# Antibody changes against a Methylobacterium carph-isopro domain protein

The target is a carph-isopro domain-containing protein from an unclassified Methylobacterium.

Target sequence: MSKVKGIIDRFDSAYEVARALNLRNTTQVAQMIKRDSIPAWHWVRLVEAGKERGIVITFEELARMHARPTLTTARPIQLAH

Starting antibody Fv, numbered sequentially along each chain: VH: DVQLKQSGPGLVQPSQSLSITCTVSGFSLTSYGVHWVRQSPGKGLEWLGVIYSRGTTYYNAAFISRLTISKDNSKSQVFFKMNSLQANDTGIYYCGRDGKGGGLDYWGQGTSVTVSS VL: DIQMTQTTSSLSASLGDRVTISCRASQDVVVFLNWYQQKPDGTVKLLIYYEDDLASGVPSRFSGSGSGTDYSLTISNLEQEDIATYFCQQRFTETGTFGGGTKLEIK

Predicted structure:
Amino acid sequence: MSKVKGIIDRFDSAYEVARALNLRNTTQVAQMIKRDSIPAWHWVRLVEAGKERGIVITFEELARMHARPTLTTARPIQLAH
Amino acid sequence: DVQLKQSGPGLVQPSQSLSITCTVSGFSLTSYGVHWVRQSPGKGLEWLGVIYSRGTTYYNAAFISRLTISKDNSKSQVFFKMNSLQANDTGIYYCGRDGKGGGLDYWGQGTSVTVSS
Amino acid sequence: DIQMTQTTSSLSASLGDRVTISCRASQDVVVFLNWYQQKPDGTVKLLIYYEDDLASGVPSRFSGSGSGTDYSLTISNLEQEDIATYFCQQRFTETGTFGGGTKLEIK
């Protein structure tokens, strides 16, 4: 159930992702998959690489992938605007 | 309804060229890469090369001097051409679609190739 | 280049058995490990990708595991239709090398 796999699989290969992120090989891409997390400093390049290839990746989707789970035992926090 | 159908000659004379066409349906070559793999009694499954959706190709170093992979997106065809065949090139040649995890999720039926001595 | 070794070339088991097929990589391929089934008629089917993800339509009795250089495919309730040769493949590199295969036979 890796959300990162869903992003990586939109590209032709993990190598293509590594090249888009200026990485020498797929090692860091593999680590992103294992951690189910893409470091935020890669997000702009990843979105741009998607656009160049006709692949839709949004900053909102990346942010939601990294959001913490809703706490079931915590009281809801009401926010003033 | 994803299919890869292969055509091409089955018997090849030594030193001649092998040409196989992989015709795909149920997906676009602009969205998926296609790999070529062969199977022989002596070497099992051998990856030969790939053409990705944007046309970028990668080849097995052992074949790069004599192998060309190309495609025509509008005809949904991928072309495999290998020159200078010898007896040890005898085997079954497959095309396969690049899927999740880089796994070949759909395969052609195979083209049996015999290089007569 | 990464070599993939399946030291067991042939394996016999009974219907209903739990069978484990092993694959070793010459270096860590992290998560980029796939498994294929080739039936006697030559048709090939992807079973597992990303080390342990089931491909579409693959029965849940198939599972993958491993870490680093050692990988396994497990069939937990062997059926007659599972007579086949099983191949591992690394996709850590573009070359995508395969193991030598393990032929599974029913006693």
């Amino acid at each position: 159930m890796s959300k990162v796999k869903g992003i990586i699989d939109r590209f032709d290969s993990a190598y293509e992702v590594a090249r888009a992120l200026n990485l020498r090989n797929t090692t860091q891409v593999a680590q992103m998959i294992k951690r189910d997390s893409i470091p935020a400093w890669h997000w702009v390049r990843l979105v741009e690489a998607g656009k160049e290839r006709g692949i839709v990746i949004t900053f909102e989707e990346l942010a939601r992938m990294h959001a913490r789970p809703t706490l079931t035992t915590a009281r809801p926090i009401q926010l003033a605007h | 309804d994803v299919q890869l159908k292969q055509s091409g000659p089955g018997l090849v004379q030594p030193s001649q060229s092998l040409s196989i066409t992989c015709t795909v349906s149920g997906f676009s070559l602009t969205s998926y890469g296609v790999h070529w793999v062969r199977q022989s009694p002596g070497k099992g499954l051998e990856w030969l090369g790939v053409i990705y959706s944007r046309g970028t190709t990668y080849y097995n170093a052992a074949f790069i001097s004599r192998l060309t992979i190309s495609k025509d997106n509008s005809k949904s065809q991928v072309f495999f051409k290998m020159n200078s065949l010898q007896a040890n090139d005898t085997g079954i040649y497959y095309c396969g679609r690049d899927g999740k995890g880089g796994g070949l999720d759909y395969w052609g039926q195979g083209t049996s190739v015999t290089v007569s001595s | 280049d990464i070599q993939m070794t399946q030291t067991t070339s042939s394996l016999s088991a009974s219907l209903g058995d739990r069978v484990t097929i092993s694959c070793r990589a010459s270096q860590d391929v992290v998560v980029f490990l796939n498994w294929y089934q080739q039936k006697p008629d030559g048709t090939v089917k992807l079973l597992i990708y990303y080390e342990d993800d089931l491909a579409s339509g693959v029965p849940s009795r198939f599972s993958g595991s491993g870490s680093g250089t050692d990988y396994s495919l497990t069939i937990s309730n062997l059926e007659q239709e599972d007579i086949a040769t099983y191949f591992c493949q690394q996709r850590f590199t573009e070359t995508g090398t395969f193991g030598g295969g393990t032929k599974l036979e029913i006693k």

The structures and binding effects described here may be plausible, but all are computed and none is measured.

## Around target Asp12 and Tyr15

Heavy-chain Ser31, in CDR-H1, only grazes target Asp12. What does S31D do to the starting design, our first reference?

Result: Predicted affinity is essentially unchanged, and the reference stays. The aspartate finds no lasting contact, so it probably sits too far out for its charge to matter.

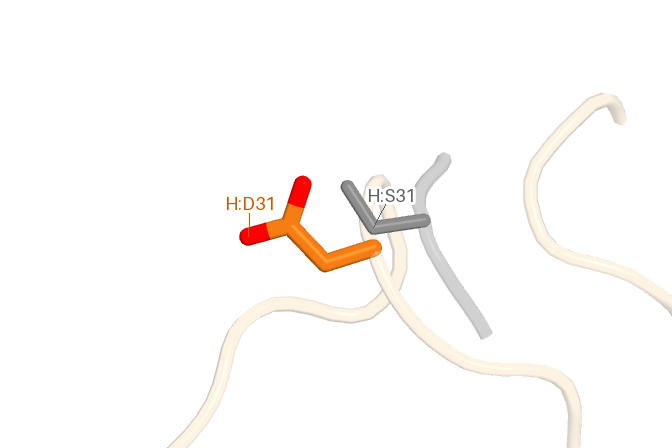
Heavy-chain S31D, with the old side chain gray and the new one orange; target residues, blue in these close-ups, are too distant to appear here. Only one of the repeated predictions is pictured each time, with dashes for its possible hydrogen bonds; a bond that most other predictions lack is treated as absent in the text.

Light-chain Thr93, in CDR-L3, brushes target Tyr15. What happens when T93G removes its side chain?

Result: Predicted affinity is higher, and this mutant becomes the reference. Gly93 has no persistent contact with the target, so contacts do not explain the gain; a more flexible loop may settle better.

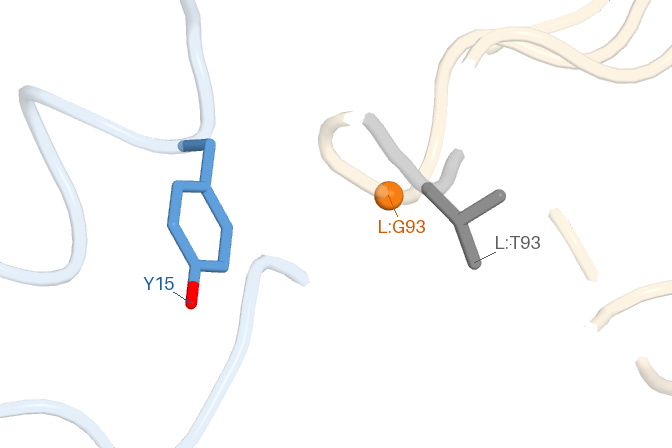
Light-chain T93G beside target Tyr15.

Heavy-chain Asp98, in CDR-H3, is in marginal contact with target Asp12. Does neutralizing it with D98N matter?

Result: The change is predicted to be tolerated, without a clear gain, and is not kept. Asn98 hydrogen-bonds to the backbone of target Asp12, but that alone seems to be worth little.

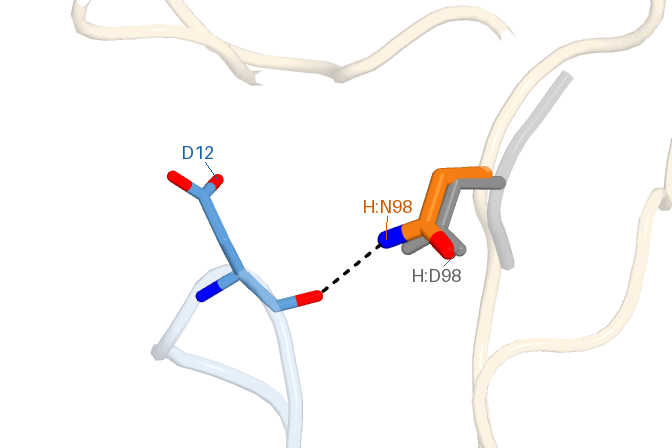
Heavy-chain D98N beside target Asp12.

## Light-chain position 32 and CDR-H2

Light-chain Phe32, in CDR-L1, rests against target Ala14, Thr26, Ala30 and Ile33, a largely nonpolar patch. How does the bigger ring of F32W fare?

Result: The mutant is far inferior by the score. Trp32 keeps those contacts, reaches target Val29 and hydrogen-bonds to Thr26, but light-chain Phe92 stops packing against Thr26. The larger ring may crowd the site, at a cost the added bonds cannot repay.

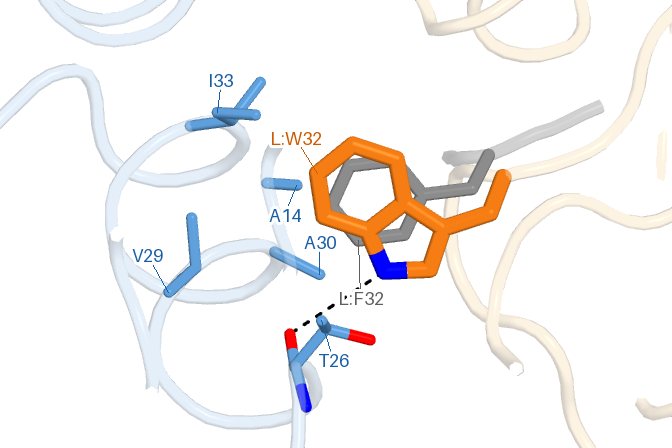
Light-chain F32W among target Ala14, Thr26, Val29, Ala30 and Ile33.

Heavy-chain Tyr58, in CDR-H2, hydrogen-bonds to target Arg19. What follows from Y58R?

Result: Predicted affinity hardly moves, and Tyr58 stays. The hydrogen bond gives way to two positive charges near each other. That this costs nothing evident suggests a forgiving spot, perhaps because long side chains can turn toward water.

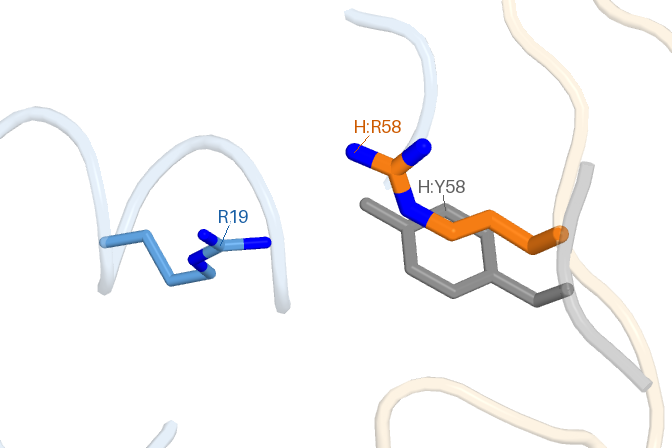
Heavy-chain Y58R near target Arg19.

Back at light-chain Phe32, which covers target Ala14, Thr26, Ala30 and Ile33, what about the small, branched side chain of F32T?

Result: This is predicted to be severely damaging. The mutant cannot be placed reliably on the target, so its contacts are unknown. Threonine is probably too short and polar to cover the patch.

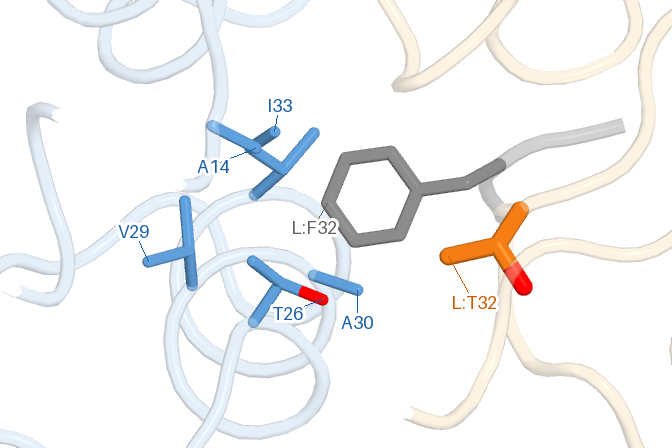
Light-chain F32T with target Ala14, Thr26, Val29, Ala30 and Ile33.

Heavy-chain Arg54, in CDR-H2, forms a salt bridge with target Asp12. It also lies against target Arg53 and hydrogen-bonds to its backbone, despite their shared charge. What is the net effect of R54G?

Result: Predicted affinity is lower. Gly54 holds no lasting contact, which suggests that the arginine's bonds and packing outweigh any repulsion.

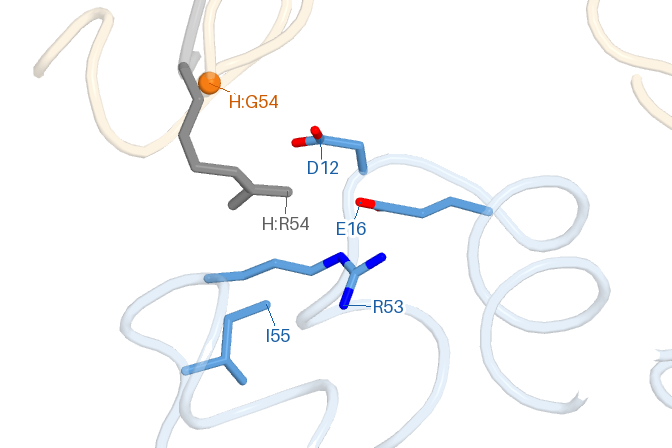
Heavy-chain R54G with target Asp12, Glu16 and Arg53.

Heavy-chain Tyr52, in CDR-H2, leans on target Asp12, while light-chain Phe32 covers the nonpolar patch. How does heavy-chain Y52R + light-chain F32M perform?

Result: By the score it is greatly inferior, and no dependable binding arrangement emerges. Arginine could in principle pair with aspartate, and methionine is hydrophobic, but neither offers an aromatic ring. Either change, or both, could be responsible.

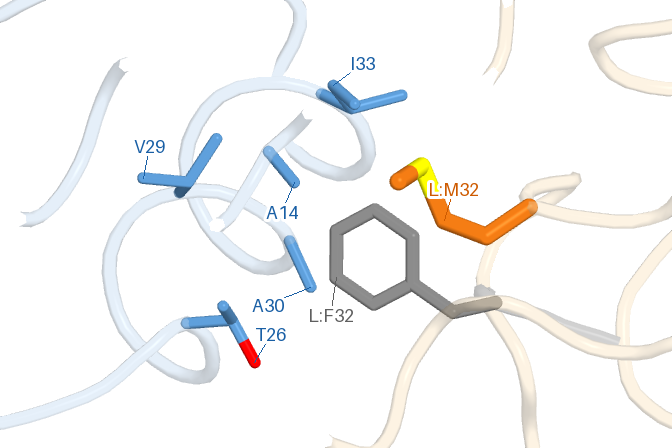
Light-chain F32M, one of the paired changes, with target Ala14, Thr26, Val29, Ala30 and Ile33.

Light-chain Asp53, in CDR-L2, makes a salt bridge with target Lys5. What if it changes along with the tyrosine at target Asp12, in heavy-chain Y52K + light-chain D53G?

Result: Predicted affinity is much lower, and the antibody's position is uncertain. Glycine cannot make the salt bridge, and lysine lacks tyrosine's flat face, but their effects cannot be separated.

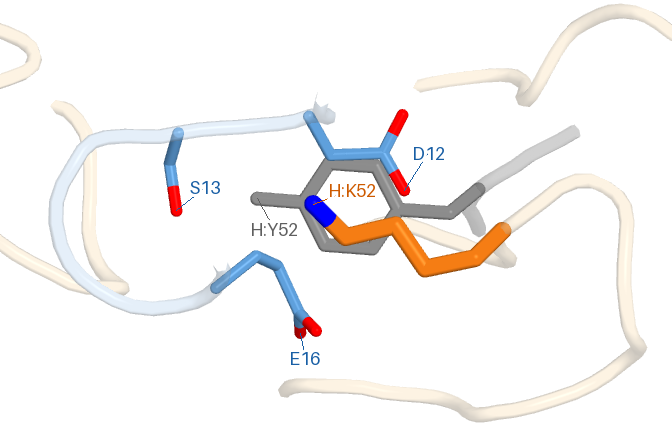
Heavy-chain Y52K, one of the paired changes, near target Asp12, Ser13 and Glu16.

## CDR-H3 and CDR-L1

Heavy-chain Lys100, in CDR-H3, lies against Asp9 on a target helix. Does K100R make a difference?

Result: The swap is predicted to be neutral, so lysine remains. Arg100 rests against the same aspartate, and either long, positive side chain appears to serve.

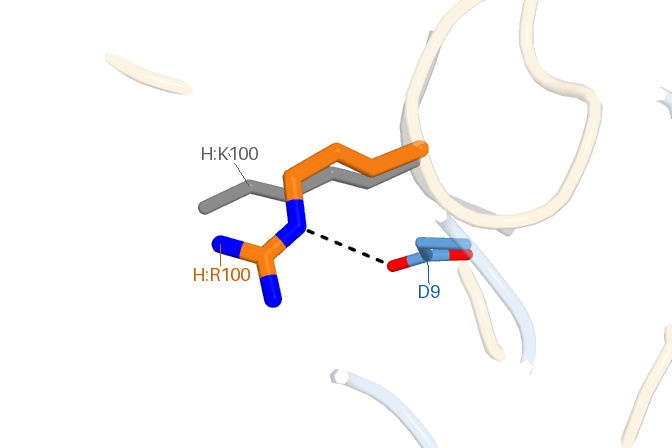
Heavy-chain K100R beside target Asp9.

Heavy-chain Tyr52 and Lys100 touch target Asp12 and Asp9, respectively. What comes of Y52H + K100P?

Result: The pair is predicted to be damaging. His52 still contacts Asp12, whereas Pro100 scarcely reaches Asp9. Proline removes a positive charge and constrains the loop, which may explain the loss, though the smaller histidine ring could also contribute.

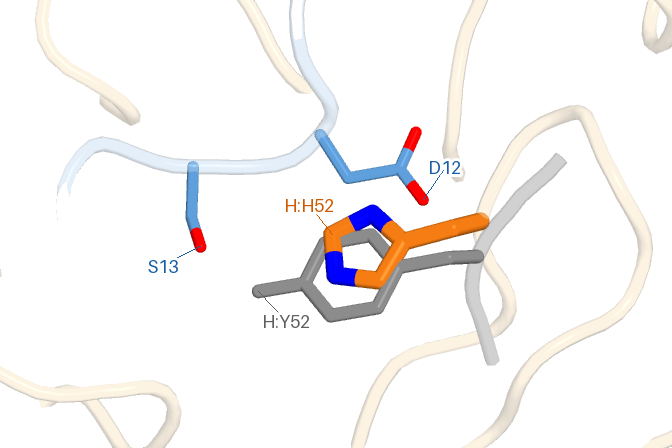
Heavy-chain Y52H, one of the paired changes, with target Asp12 and Ser13.

How does F32H, which keeps an aromatic ring, compare with light-chain Phe32 against target Ala14, Thr26, Ala30 and Ile33?

Result: Predicted affinity is far lower, with no trustworthy placement of the antibody. Histidine is smaller and more polar. Together with tryptophan and threonine, it suggests that this patch selects for both size and nonpolar character.

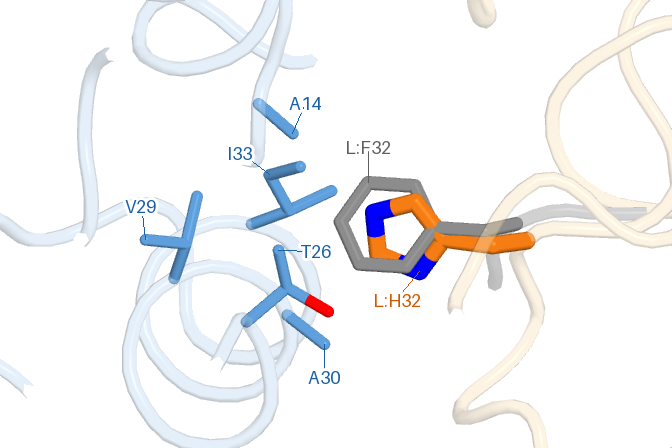
Light-chain F32H, overlaid on the reference's pose, with target Ala14, Thr26, Val29, Ala30 and Ile33.

Nearby, light-chain Val30 touches Ala30 and Lys34 on a target helix. What does V30G bring?

Result: The change is predicted to be advantageous and joins T93G in the reference. Gly30 only skims target Ala30, so added contact is not the explanation. Less bulk or more backbone freedom may help CDR-L1 sit against the helix.

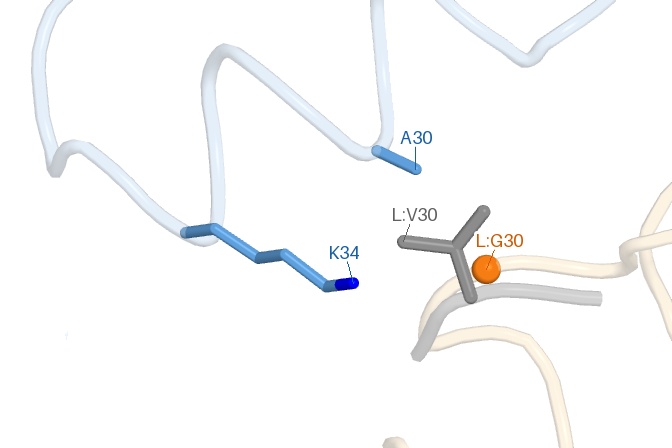
Light-chain V30G near target Ala30 and Lys34.

In this reference, light-chain Phe32 touches target Val29 as well as Ala14, Thr26, Ala30 and Ile33, and light-chain Gly93 just reaches target Tyr15. What is the effect of F32R + G93L?

Result: The score marks this mutant as far inferior, and its binding geometry is unresolved. A charge on the nonpolar patch is a likely cause, given the other Phe32 replacements, but leucine also restores bulk where removing it helped.

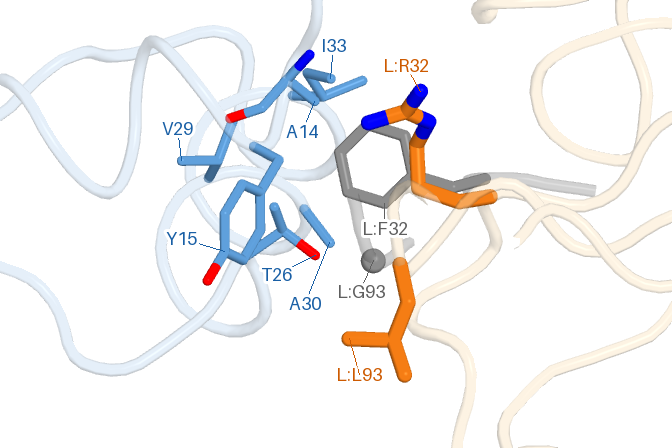
Light-chain F32R + G93L, overlaid on the reference's pose, with target Ala14, Tyr15, Thr26, Val29, Ala30 and Ile33.

Heavy-chain Gly101, in CDR-H3, hydrogen-bonds to target Asp9 through its backbone. What happens when G101Q adds a side chain?

Result: The change is predicted to be highly damaging. The hydrogen bond disappears, and Gln101 makes only glancing contact with Asp9. Glycine probably permits a close approach or a loop shape that glutamine cannot match.

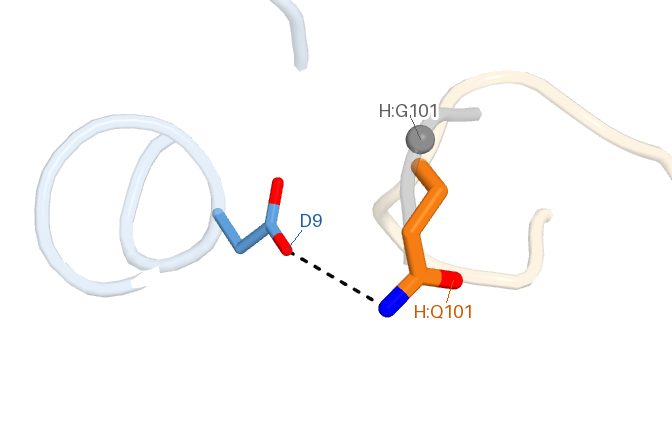
Heavy-chain G101Q beside target Asp9.

## CDR-L3 and the target's Asp12 loop

Light-chain Phe92 lies along target loop residues Asn25, Thr26 and Thr27, with a backbone hydrogen bond to Thr26. Light-chain Glu94 rests on target Tyr15. How does F92N + E94K compare?

Result: Predicted affinity is lower. Asn92 hydrogen-bonds to Thr26 but loses the ring's packing. Lys94 still touches Tyr15, which heavy-chain Tyr58 now contacts too. The lost packing, the reversed charge near target Arg19, or both may be at fault.

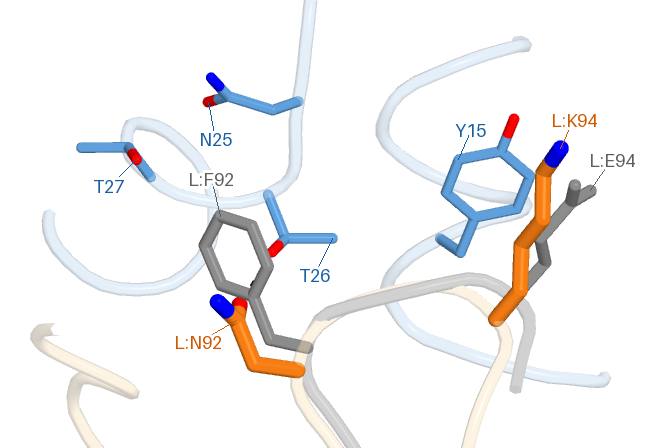
Light-chain F92N + E94K with target Tyr15, Asn25, Thr26 and Thr27.

Heavy-chain Ser53, in CDR-H2, hydrogen-bonds to target Asp12, which heavy-chain Asp98 only grazes. What does S53T + D98N do?

Result: The mutant is superior by the score, and both changes enter the reference. Thr53 bonds to Asp12 through side chain and backbone and also packs against it, while Asn98 bonds to its backbone. Light-chain Glu94 gains a hydrogen bond to target Ser13 and a salt bridge with target Arg19. Since D98N alone made little difference earlier, threonine's extra methyl group may be important, but S53T is never tested alone.

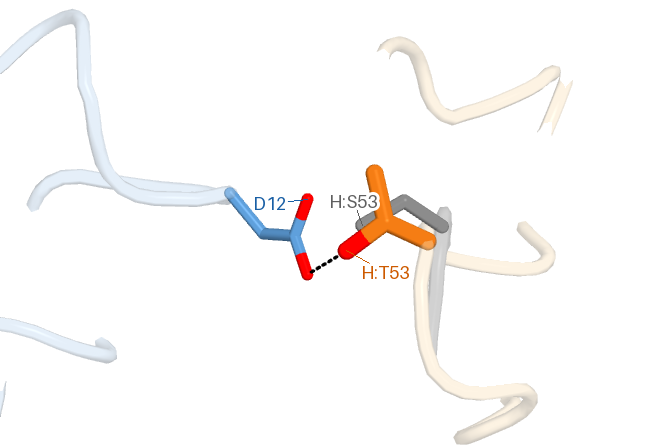
Heavy-chain S53T, one of the paired changes, beside target Asp12.

Heavy-chain Arg54 now forms salt bridges with target Asp12 and Glu16, besides its contacts with target Arg53. Light-chain Phe92 lies against target Asn25 and Thr26. How does heavy-chain R54W + light-chain F92T fare?

Result: The combination is predicted to be damaging. Trp54 keeps only the packing against Arg53, and Thr92 hydrogen-bonds to Thr26 without the ring's packing. Heavy-chain Tyr52 and Tyr58 gain contacts around target Tyr15 and Glu16, but light-chain Val31 leaves target Ala30 and Lys34, and light-chain Glu94 loses its bond to target Ser13. The missing salt bridges and ring are both plausible causes.

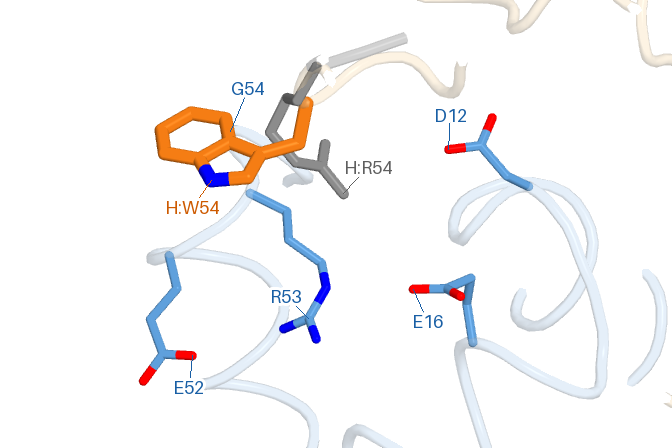
Heavy-chain R54W, one of the paired changes, with target Asp12, Glu16, Glu52 and Arg53.

## What this target wants

The best design carries heavy-chain S53T + D98N and light-chain V30G + T93G. Its predicted affinity is far higher than the starting design's, and its interface is modelled with confidence.

Final sequence: VH: DVQLKQSGPGLVQPSQSLSITCTVSGFSLTSYGVHWVRQSPGKGLEWLGVIYTRGTTYYNAAFISRLTISKDNSKSQVFFKMNSLQANDTGIYYCGRNGKGGGLDYWGQGTSVTVSS VL: DIQMTQTTSSLSASLGDRVTISCRASQDVGVFLNWYQQKPDGTVKLLIYYEDDLASGVPSRFSGSGSGTDYSLTISNLEQEDIATYFCQQRFGETGTFGGGTKLEIK

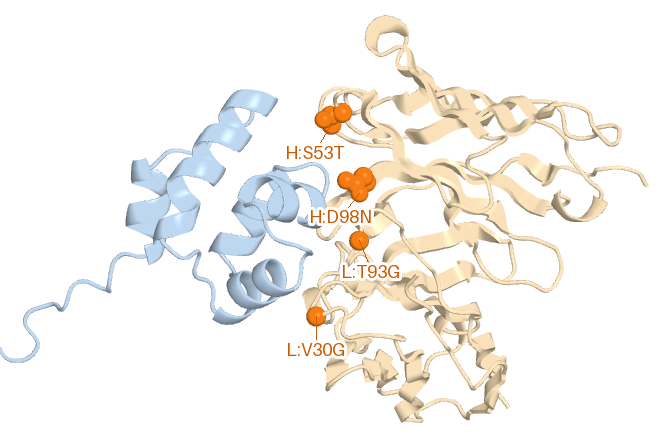
The final complex, with the target pale blue, the antibody pale orange and the changed side chains as orange spheres.

The predictions favor phenylalanine at light-chain 32, over target Ala14, Thr26, Val29, Ala30 and Ile33. Larger, smaller and more polar replacements all fare badly, even one that adds hydrogen bonds. Beside it, they favor glycine at light-chain 30 and 93, and keeping Phe92 against the target's Thr26 loop, although Phe92 is only replaced in pairs.

On the acidic side, they favor surrounding target Asp12 with heavy-chain Tyr52 for packing, Thr53 and Asn98 for hydrogen bonds, and Arg54 for salt bridges that extend to Glu16. At target Asp9, heavy-chain 101 should stay glycine, while heavy-chain 100 accepts lysine or arginine. The modelled interface also keeps light-chain Asp53 and Glu94 paired with target Lys5 and Arg19, and light-chain Val31 and Tyr50 against target Ile33, though none of these is tested alone.

Heavy-chain 31 and 58 tolerate the changes tried. The predictions argue against disturbing light-chain Phe32, adding bulk at heavy-chain 101 or stripping away heavy-chain Arg54, and mutants that put a positive charge at heavy-chain 52 do poorly, albeit alongside other changes.